# Antibody substitutions at a loop and helix site on Venom allergen 4

An isoleucine in a loop of Venom allergen 4, from the fire ant Solenopsis geminata, sits among heavy-chain side chains of the starting antibody Fv, while the light chain lies along a nearby helix. All structures and binding changes here come from computation on predicted interfaces, and none is measured.

Target sequence: VDIKELKIMNRILEKCIRTVPKGENDPINPLKNVNVLYCAFSKRGIFTPKGVNTKQYINYCEKTIINPADIKQCKKLISKCIKKVYDRPGPIIERSKNLLSCVLKKGVLELTVYGKKK

Starting binder: VH: QVQLQQSGPRLVRPSQTLSLTCAISGDSISSKNVAWSWIRQSPSRGLEWLGRTAYYGTWENDYAVSVKSRITVNPDTSRNQFTLQLNSVTPEDTALYYCARARYTPSKGYVQYFDYWGQGTLVTVSS VL: QSALTQPASVSGSPGQSITISCTGTSSDFVLIGSENWYQQHPDKAPKVLLYEVSKRPSGVSSRFSGSKSGNTASLTISGLQAEDQADYHCSSVTILGEQVFGGGTKLTVL

The two are predicted to dock like this:
């Protein structure tokens, strides 16, 4: 885990949550909204108009996770989603959002410090 | 016009389960862009949000960390009502309990305000 | 300790303006900062006065106004009336979507 990075990401998340609209079919947990996450990773420079910096995204697991075994699992799950949905042809934005949707379905958020406790 | 009507016991013994019901008229529990919430109030802690249930194509529940291990909020679509269950109560759970509808604001999708409240139920936890 | 701090009490005379503050404090979670205000008379449920800092629902007097500067939201009541004597609560939401209330402010109209 990286406390400096968490402070940066928390401020970015605040801005994204305030500006990204919530549709009627979106989850009530804002960190499960693909558009919020896309906003946050775009502001952090990991997602770009030319595509996702996949090495940087996979390594971001080290910034948000305390347990080393969970870091390995996070990297494994993101890598699987990249192969399964991101590496397919299509518009970059759609591929990037499909990647985030896959990662959320795999439960990666729950491995991070942003996971709901107890 | 939306109305929220509460019911349930007013006295609960320590270690037992506190159960309250909130019946909804003038709206559907399955309405989107709202959440059905429980809030309690005590002199020592003021207003305290406990949790909610909301429908957005599936049901999602969220609970306050302080009670997450003991709380369940259940929708009942057939009766257009929702319930609070709080397990293993202590005298610290003595409070005035409200149900409320939260609306998500048009410009700030995840920010809510509580536009309709139940009448309140004073629950005493005592031997 | 609450993530939102309000003064315990304020007082004013009829006709005066008063302001109640609501200041966010940092903790484990960042507040997303769209403060709401509720009025609560004795033995009544709270009633929303303002949402999204400064927006009034239909039927709420324009004597109630809101503002925010930095981490502090303010409720201002102008032309204070006896019926304004009540408890006032601010609220916000965390980045995890959890609701948070301030400790409440008792307004006394002298």
């Amino acid at each position: 885990v990286d406390i400096k990075e968490l402070k940066i990401m928390n401020r970015i998340l605040e801005k994204c949550i305030r500006t990204v609209p919530k549709g009627e079919n979106d989850p009530i947990n804002p960190l499960k909204n693909v558009n919020v996450l896309y906003c946050a990773f775009s502001k952090r420079g990991i997602f770009t108009p030319k595509g996702v910096n996949t090495k940087q995204y996979i390594n971001y697991c080290e910034k948000t996770i305390i347990n080393p075994a969970d870091i390995k699992q996070c990297k494994k799950l993101i890598s699987k989603c990249i192969k399964k949905v991101y590496d397919r042809p299509g518009p970059i934005i759609e591929r990037s959002k499909n990647l985030l949707s896959c990662v959320l379905k795999k439960g990666v958020l729950e491995l991070t410090v942003y996971g709901k406790k107890k | 016009q939306v109305q929220l009507q509460q019911s349930g016991p007013r006295l609960v013994r320590p270690s037992q389960t506190l159960s309250l019901t909130c019946a909804i008229s003038g709206d559907s529990i399955s309405s989107k862009n709202v959440a059905w919430s429980w809030i309690r109030q005590s002199p020592s802690r003021g207003l305290e949000w406990l949790g909610r249930t909301a429908y957005y194509g599936t049901w999602e529940n969220d609970y306050a960390v302080s009670v997450k291990s003991r709380i369940t909020v259940n929708p009942d679509t057939s009766r257009n009502q929702f319930t609070l269950q709080l397990n293993s109560v202590t005298p610290e759970d003595t409070a005035l309990y409200y149900c409320a509808r939260a609306r998500y604001t048009p410009s700030k999708g995840y920010v809510q305000y509580f536009d309709y409240w139940g009448q309140g139920t004073l629950v005493t936890v005592s031997s | 300790q609450s993530a939102l701090t309000q003064p315990a009490s304020v007082s004013g005379s009829p006709g005066q303006s008063i302001t109640i503050s609501c200041t966010g404090t940092s903790s484990d979670f960042v507040l997303i900062g769209s403060e709401n205000w509720y009025q609560q008379h004795p033995d009544k449920a709270p009633k929303v006065l303002l949402y999204e800092v400064s927006k009034r629902p239909s039927g709420v007097s324009s004597r109630f106004s809101g503002s925010k500067s930095g981490n502090t939201a303010s409720l201002t009541i102008s032309g204070l009336q006896a019926e304004d004597q009540a408890d006032y609560h601010c609220s916000s939401v965390t980045i995890l979507g959890e609701q948070v209330f301030g400790g409440g402010t008792k307004l006394t109209v002298l």

Binder residues carry H: for the heavy chain or L: for the light chain, and target residues have no prefix. Numbering is sequential along each chain and follows no antibody scheme. Each design is made from, and compared with, the best so far, called the incumbent.

## 1. Valine at H:56

With valine in place of H:Tyr56, the binder is predicted to grip the target more tightly. The CDR-H2 tyrosine lies against Asn25, Asp26 and Pro27, whereas valine touches Asn25 and Ile28. A compact nonpolar group may fit this loop better than a large ring, even though the salt bridge from H:Asp62 to Lys116 is lost. This design becomes the incumbent.

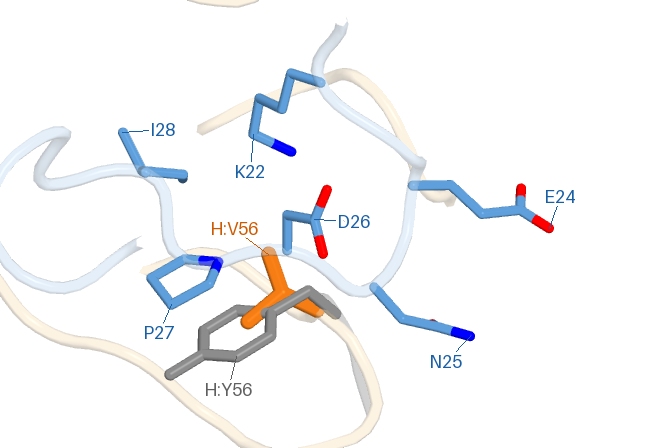
Valine replaces H:Tyr56 near Asn25, Pro27 and Ile28, with the old side chain gray, the new one orange and target residues blue. Throughout, dashed lines are the polar contacts of just the one model drawn; the discussion ignores those that don't recur across predictions.

## 2. Aspartate at H:56

In the variant with aspartate in place of H:Val56, modelled binding is far weaker than in the incumbent. Valine touches Asn25 and Ile28, but the new complex cannot be placed reliably, so its contacts offer no explanation. Plausibly, a negative charge is unwelcome near nonpolar Ile28 and acidic Asp26. Valine stays.

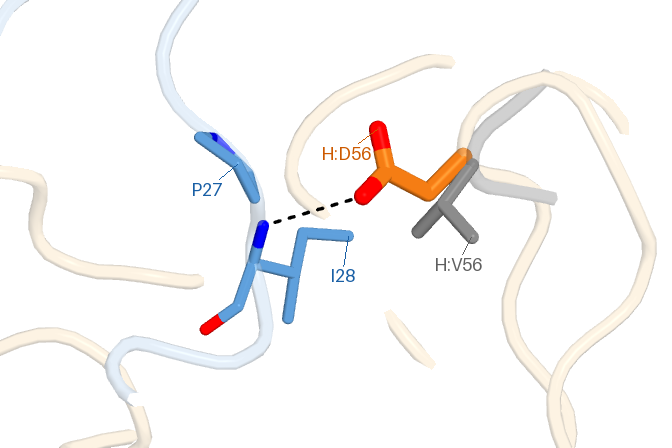
Aspartate replaces H:Val56, shown with Pro27 and Ile28 and the old binder overlaid on the new pose.

## 3. Arginine at H:60, glycine at L:32, serine at L:96

For predicted binding, arginine in place of H:Glu60, glycine in place of L:Ile32 and serine in place of L:Leu96 are together highly detrimental. In the incumbent, the glutamate hydrogen-bonds to the backbone of Ile28 and Asn29, the isoleucine meets Ile17 and Arg18, and the leucine meets Leu31 and Tyr114. All these contacts are at risk, but the new pose is uncertain and no single substitution can be blamed. None is kept.

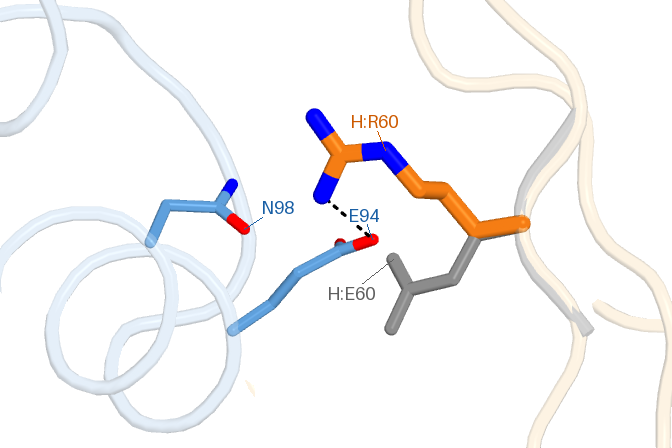
Arginine replaces H:Glu60, shown with Glu94 and Asn98 and the old binder overlaid on the new pose.

## 4. Methionine at L:96

With methionine in place of L:Leu96, computed affinity goes up. The CDR-L3 leucine touches Leu31 and Tyr114, while methionine keeps only Tyr114. Elsewhere, framework residues H:Asp62 and H:Lys68 form salt bridges with Lys32 and Glu110 respectively, and the H:Gly57 backbone hydrogen-bonds to Asn25. The flexible side chain may help by letting the wider interface resettle. This design becomes the incumbent.

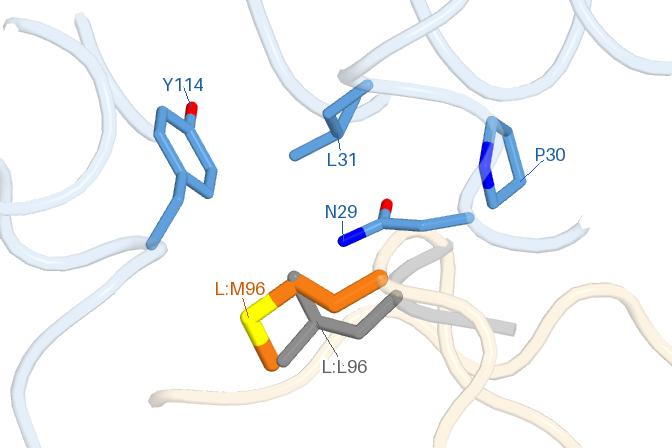
Methionine replaces L:Leu96 near Leu31 and Tyr114.

## 5. Tyrosine at H:54

Tyrosine in place of H:Ala54 leaves the predicted hold on the target about as it was. The CDR-H2 alanine only grazes Ile28, whereas tyrosine rests against Pro27 and Ile28 and hydrogen-bonds to the Ile28 backbone. However, H:Val56 loses Ile28 and H:Gly57 loses its bond to Asn25, so gains and losses may cancel. The incumbent stands.

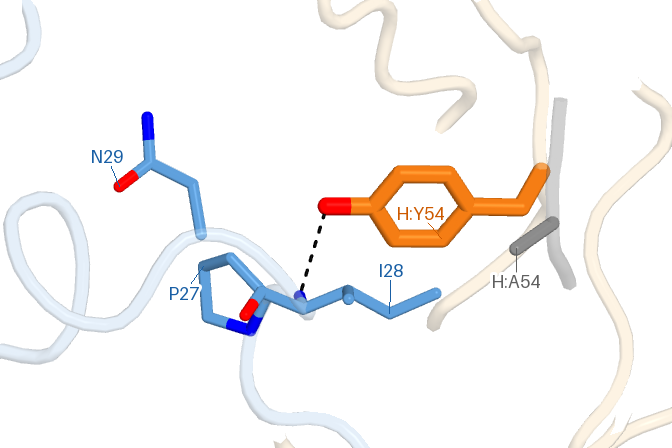
Tyrosine replaces H:Ala54 beside Pro27, Ile28 and Asn29.

## 6. Tyrosine at H:54, serines at H:56 and L:32

Tyrosine in place of H:Ala54, with serines in place of H:Val56 and L:Ile32, weakens predicted binding. Tyrosine makes the same contacts as in design 5. H:Ser56 keeps Asn25 but loses Ile28, and the backbone hydrogen bond at L:32 moves from Arg18 to Glu14. Since tyrosine alone is neutral, the nonpolar surface given up for the serines is a plausible cause. The set is dropped.

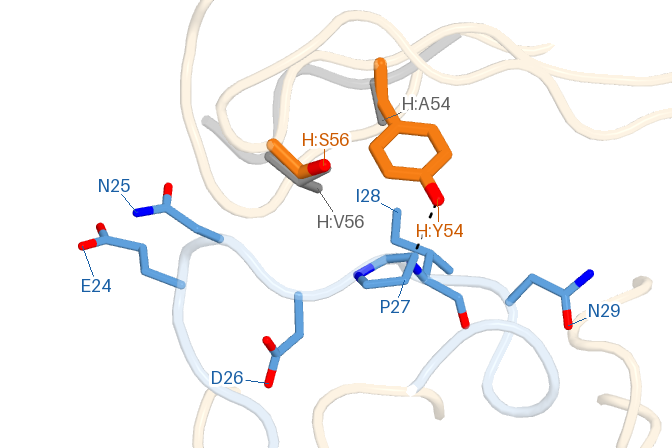
Serine replaces H:Val56 and tyrosine replaces H:Ala54 along the loop from Glu24 to Asn29.

## 7. Serine at H:56

With serine in place of H:Val56, the modelled binder probably holds less tightly. Serine reaches Asn25 but, unlike valine, misses Ile28. Hydrogen bonds from H:Gly57 to Asn25 and from H:Glu60 to Asn29 disappear, and H:Asp62 trades Lys32 for Lys116. A small polar group may support the loop less well. Valine is retained.

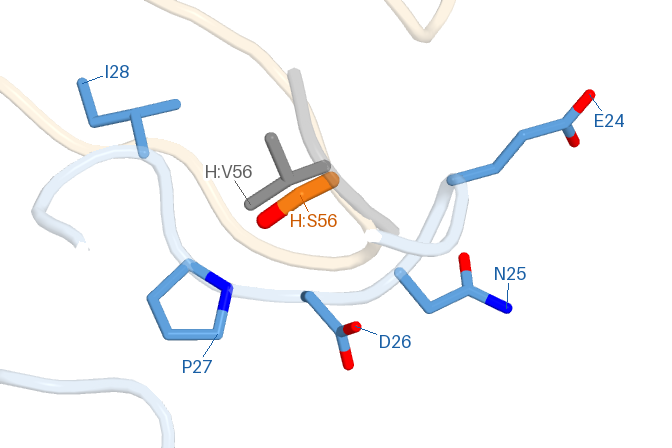
Serine replaces H:Val56 beside the loop from Glu24 to Ile28.

## 8. Serine at H:56, glycine at L:30, leucine at L:96

In the variant with serine in place of H:Val56, glycine in place of L:Val30 and leucine in place of L:Met96, predicted binding is about as strong as in the incumbent. Serine again misses Ile28, and glycine gives up the CDR-L1 valine's contacts with Asn10 and Glu14. Leucine keeps Tyr114 and adds contact and a backbone hydrogen bond with Lys116. That may compensate, though the effects cannot be separated. The incumbent is unchanged.

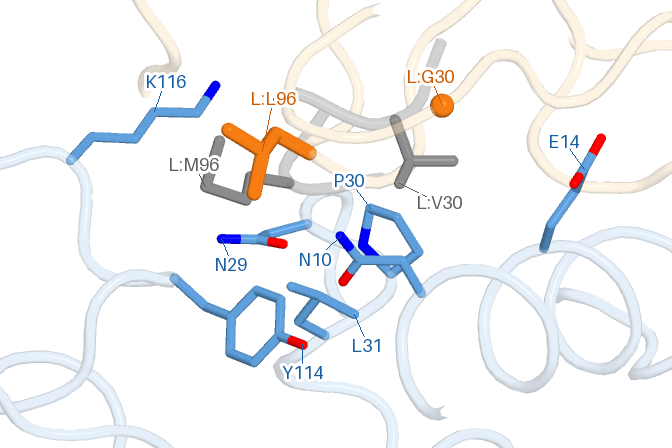
Leucine replaces L:Met96 and glycine replaces L:Val30, shown with Asn10, Glu14, Tyr114 and Lys116.

## 9. Tyrosine at H:56

For computed binding, tyrosine in place of H:Val56 is strongly detrimental. Contact with Asn25 and Ile28 gives way to contact with Asn25, Asp26 and Pro27. H:Arg52 and H:Glu60 also lose Ile28, suggesting that the bulky ring shifts the loop away from CDR-H2. This agrees with design 1, and valine stays.

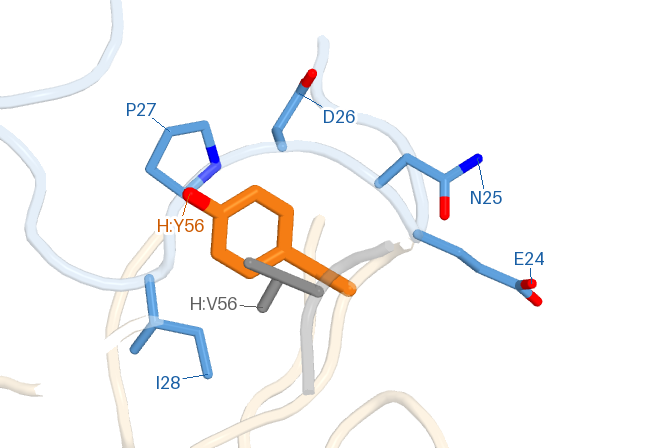
Tyrosine replaces H:Val56 near Asn25, Asp26, Pro27 and Ile28.

## 10. Tryptophan at H:110

With tryptophan in place of H:Tyr110, predicted affinity holds roughly steady. Both CDR-H3 rings touch Ile17, Lys22, Ile28 and Pro30. Tryptophan also reaches Asn29 and Val36, and exchanges a hydrogen bond to Asn33 for bonds to the backbone of Ile17 and Val20. Losses at H:Val56 and H:Gly57 may offset the broader footprint. Tyrosine is retained.

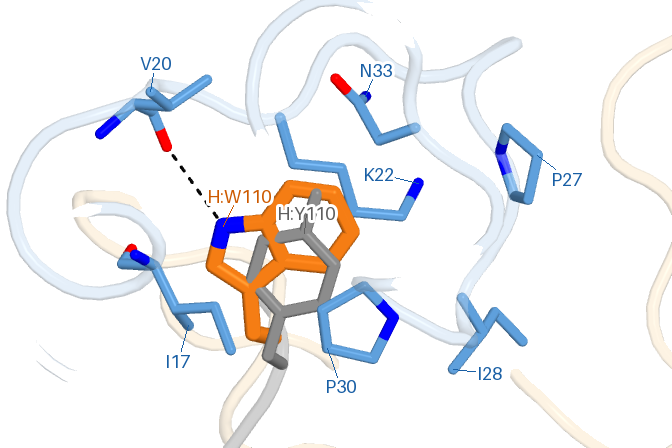
Tryptophan replaces H:Tyr110 among Ile17, Val20, Lys22, Ile28, Pro30 and Asn33.

## 11. Tyrosine at H:54, valine at L:29, leucine at L:30

Tyrosine in place of H:Ala54, valine in place of L:Phe29 and leucine in place of L:Val30 leave the modelled hold slightly tighter. Tyrosine again engages Pro27 and Ile28. Position L:29 moves from Lys117 to Asn10, while L:30 loses Asn10 and only brushes Glu14. Nearby, L:Leu31 gains Ile17 and L:Ile32 gains Glu14. CDR-L1 may sit better on the helix, but no substitution can be credited alone. All three enter the new incumbent.

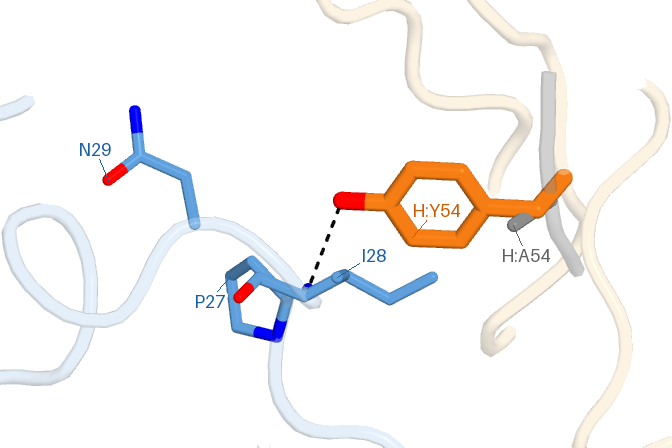
Tyrosine replaces H:Ala54 near Pro27, Ile28 and Asn29.

## 12. Phenylalanine at H:112

In CDR-H3, phenylalanine in place of H:Gln112 greatly weakens predicted binding. Glutamine has no persistent target contact, while phenylalanine reaches Ile28. However, H:Tyr104 loses Ile28 and L:Val29 loses Asn10, so the ring may be displacing a better arrangement. Glutamine stays.

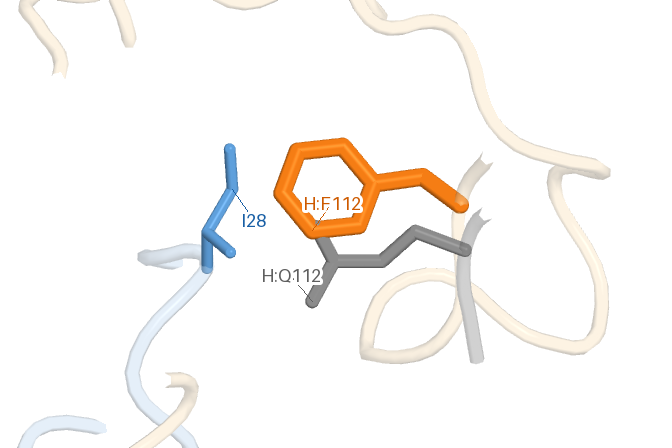
Phenylalanine replaces H:Gln112 beside Ile28.

## 13. Serines at H:56, H:108 and L:32

With serines in place of H:Val56, H:Lys108 and L:Ile32, the binder is expected to hold less tightly. Position H:56 still touches Asn25, and H:Ser108 skims Lys22 where lysine has no lasting contact. L:Ser32 keeps the backbone hydrogen bond to Glu14 but loses isoleucine's packing against Glu14 and Arg18. That loss may contribute, though it is not isolated. None is carried forward.

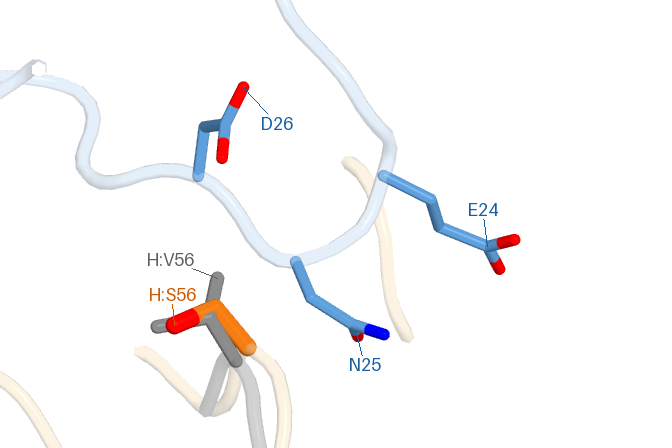
Serine replaces H:Val56 near Glu24, Asn25 and Asp26.

## 14. Valine at H:112, asparagine at L:32, leucine at L:96

In the variant with valine in place of H:Gln112, asparagine in place of L:Ile32 and leucine in place of L:Met96, computed binding is weaker than in the incumbent. Neither residue at H:112 steadily engages the target, and leucine meets Leu31 and Tyr114 as methionine does. Asparagine loses Arg18 and the backbone hydrogen bond, keeping only faint contact with Glu14. This makes L:32 a plausible but unproven cause. The incumbent stands.

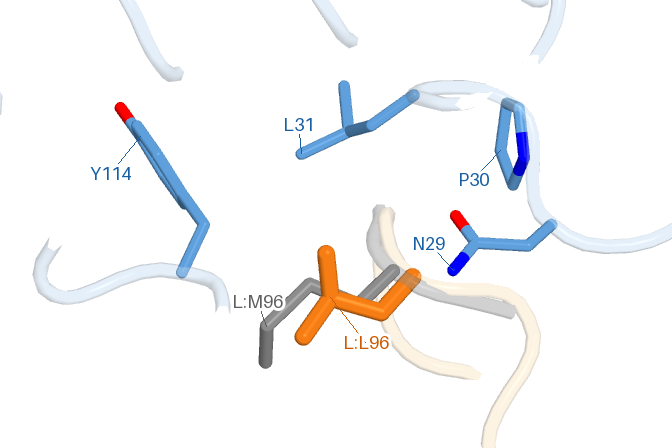
Leucine replaces L:Met96 near Leu31 and Tyr114.

## The resulting binder and the target's preferences

Design 11 is the overall best, with predicted binding far better than the start. It carries H:Tyr54, H:Val56, L:Val29, L:Leu30 and L:Met96.

Final binder: VH: QVQLQQSGPRLVRPSQTLSLTCAISGDSISSKNVAWSWIRQSPSRGLEWLGRTYYVGTWENDYAVSVKSRITVNPDTSRNQFTLQLNSVTPEDTALYYCARARYTPSKGYVQYFDYWGQGTLVTVSS VL: QSALTQPASVSGSPGQSITISCTGTSSDVLLIGSENWYQQHPDKAPKVLLYEVSKRPSGVSSRFSGSKSGNTASLTISGLQAEDQADYHCSSVTIMGEQVFGGGTKLTVL

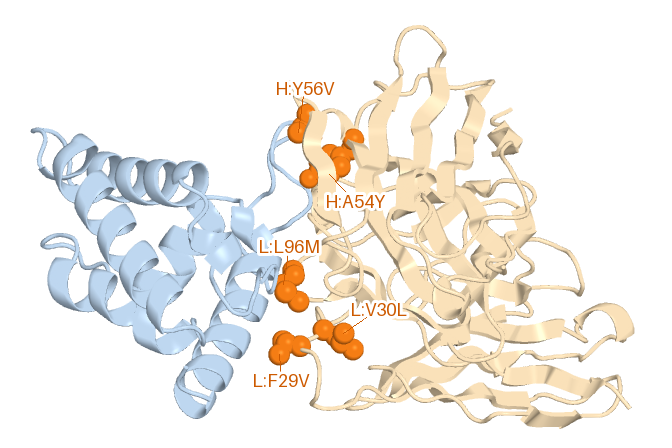
The whole final complex shows the target in pale blue and the binder in pale orange, with side chains that differ from the start as orange spheres.

At the target loop, the predictions favor surrounding Ile28 with H:Arg52 and the rings of H:Tyr54 and H:Tyr104, although tyrosine at H:54 is neutral alone. Beside Asn25, they prefer compact, nonpolar valine at H:56.

Along the helix from Asn10 to Arg18, they favor aliphatic side chains: L:Val29, L:Leu31, L:Ile32 and L:Ile95. Flexible, nonpolar L:Met96 suits Leu31 and Tyr114, while the charges of H:Asp62 and H:Lys68 complement Lys32 and Glu110.

The predictions argue against tyrosine, aspartate and probably serine at H:56, and against phenylalanine at H:112. Every design that makes L:32 small or polar also fares worse, though always alongside other substitutions. A larger ring that adds contacts brings no assured gain when its neighbors lose theirs.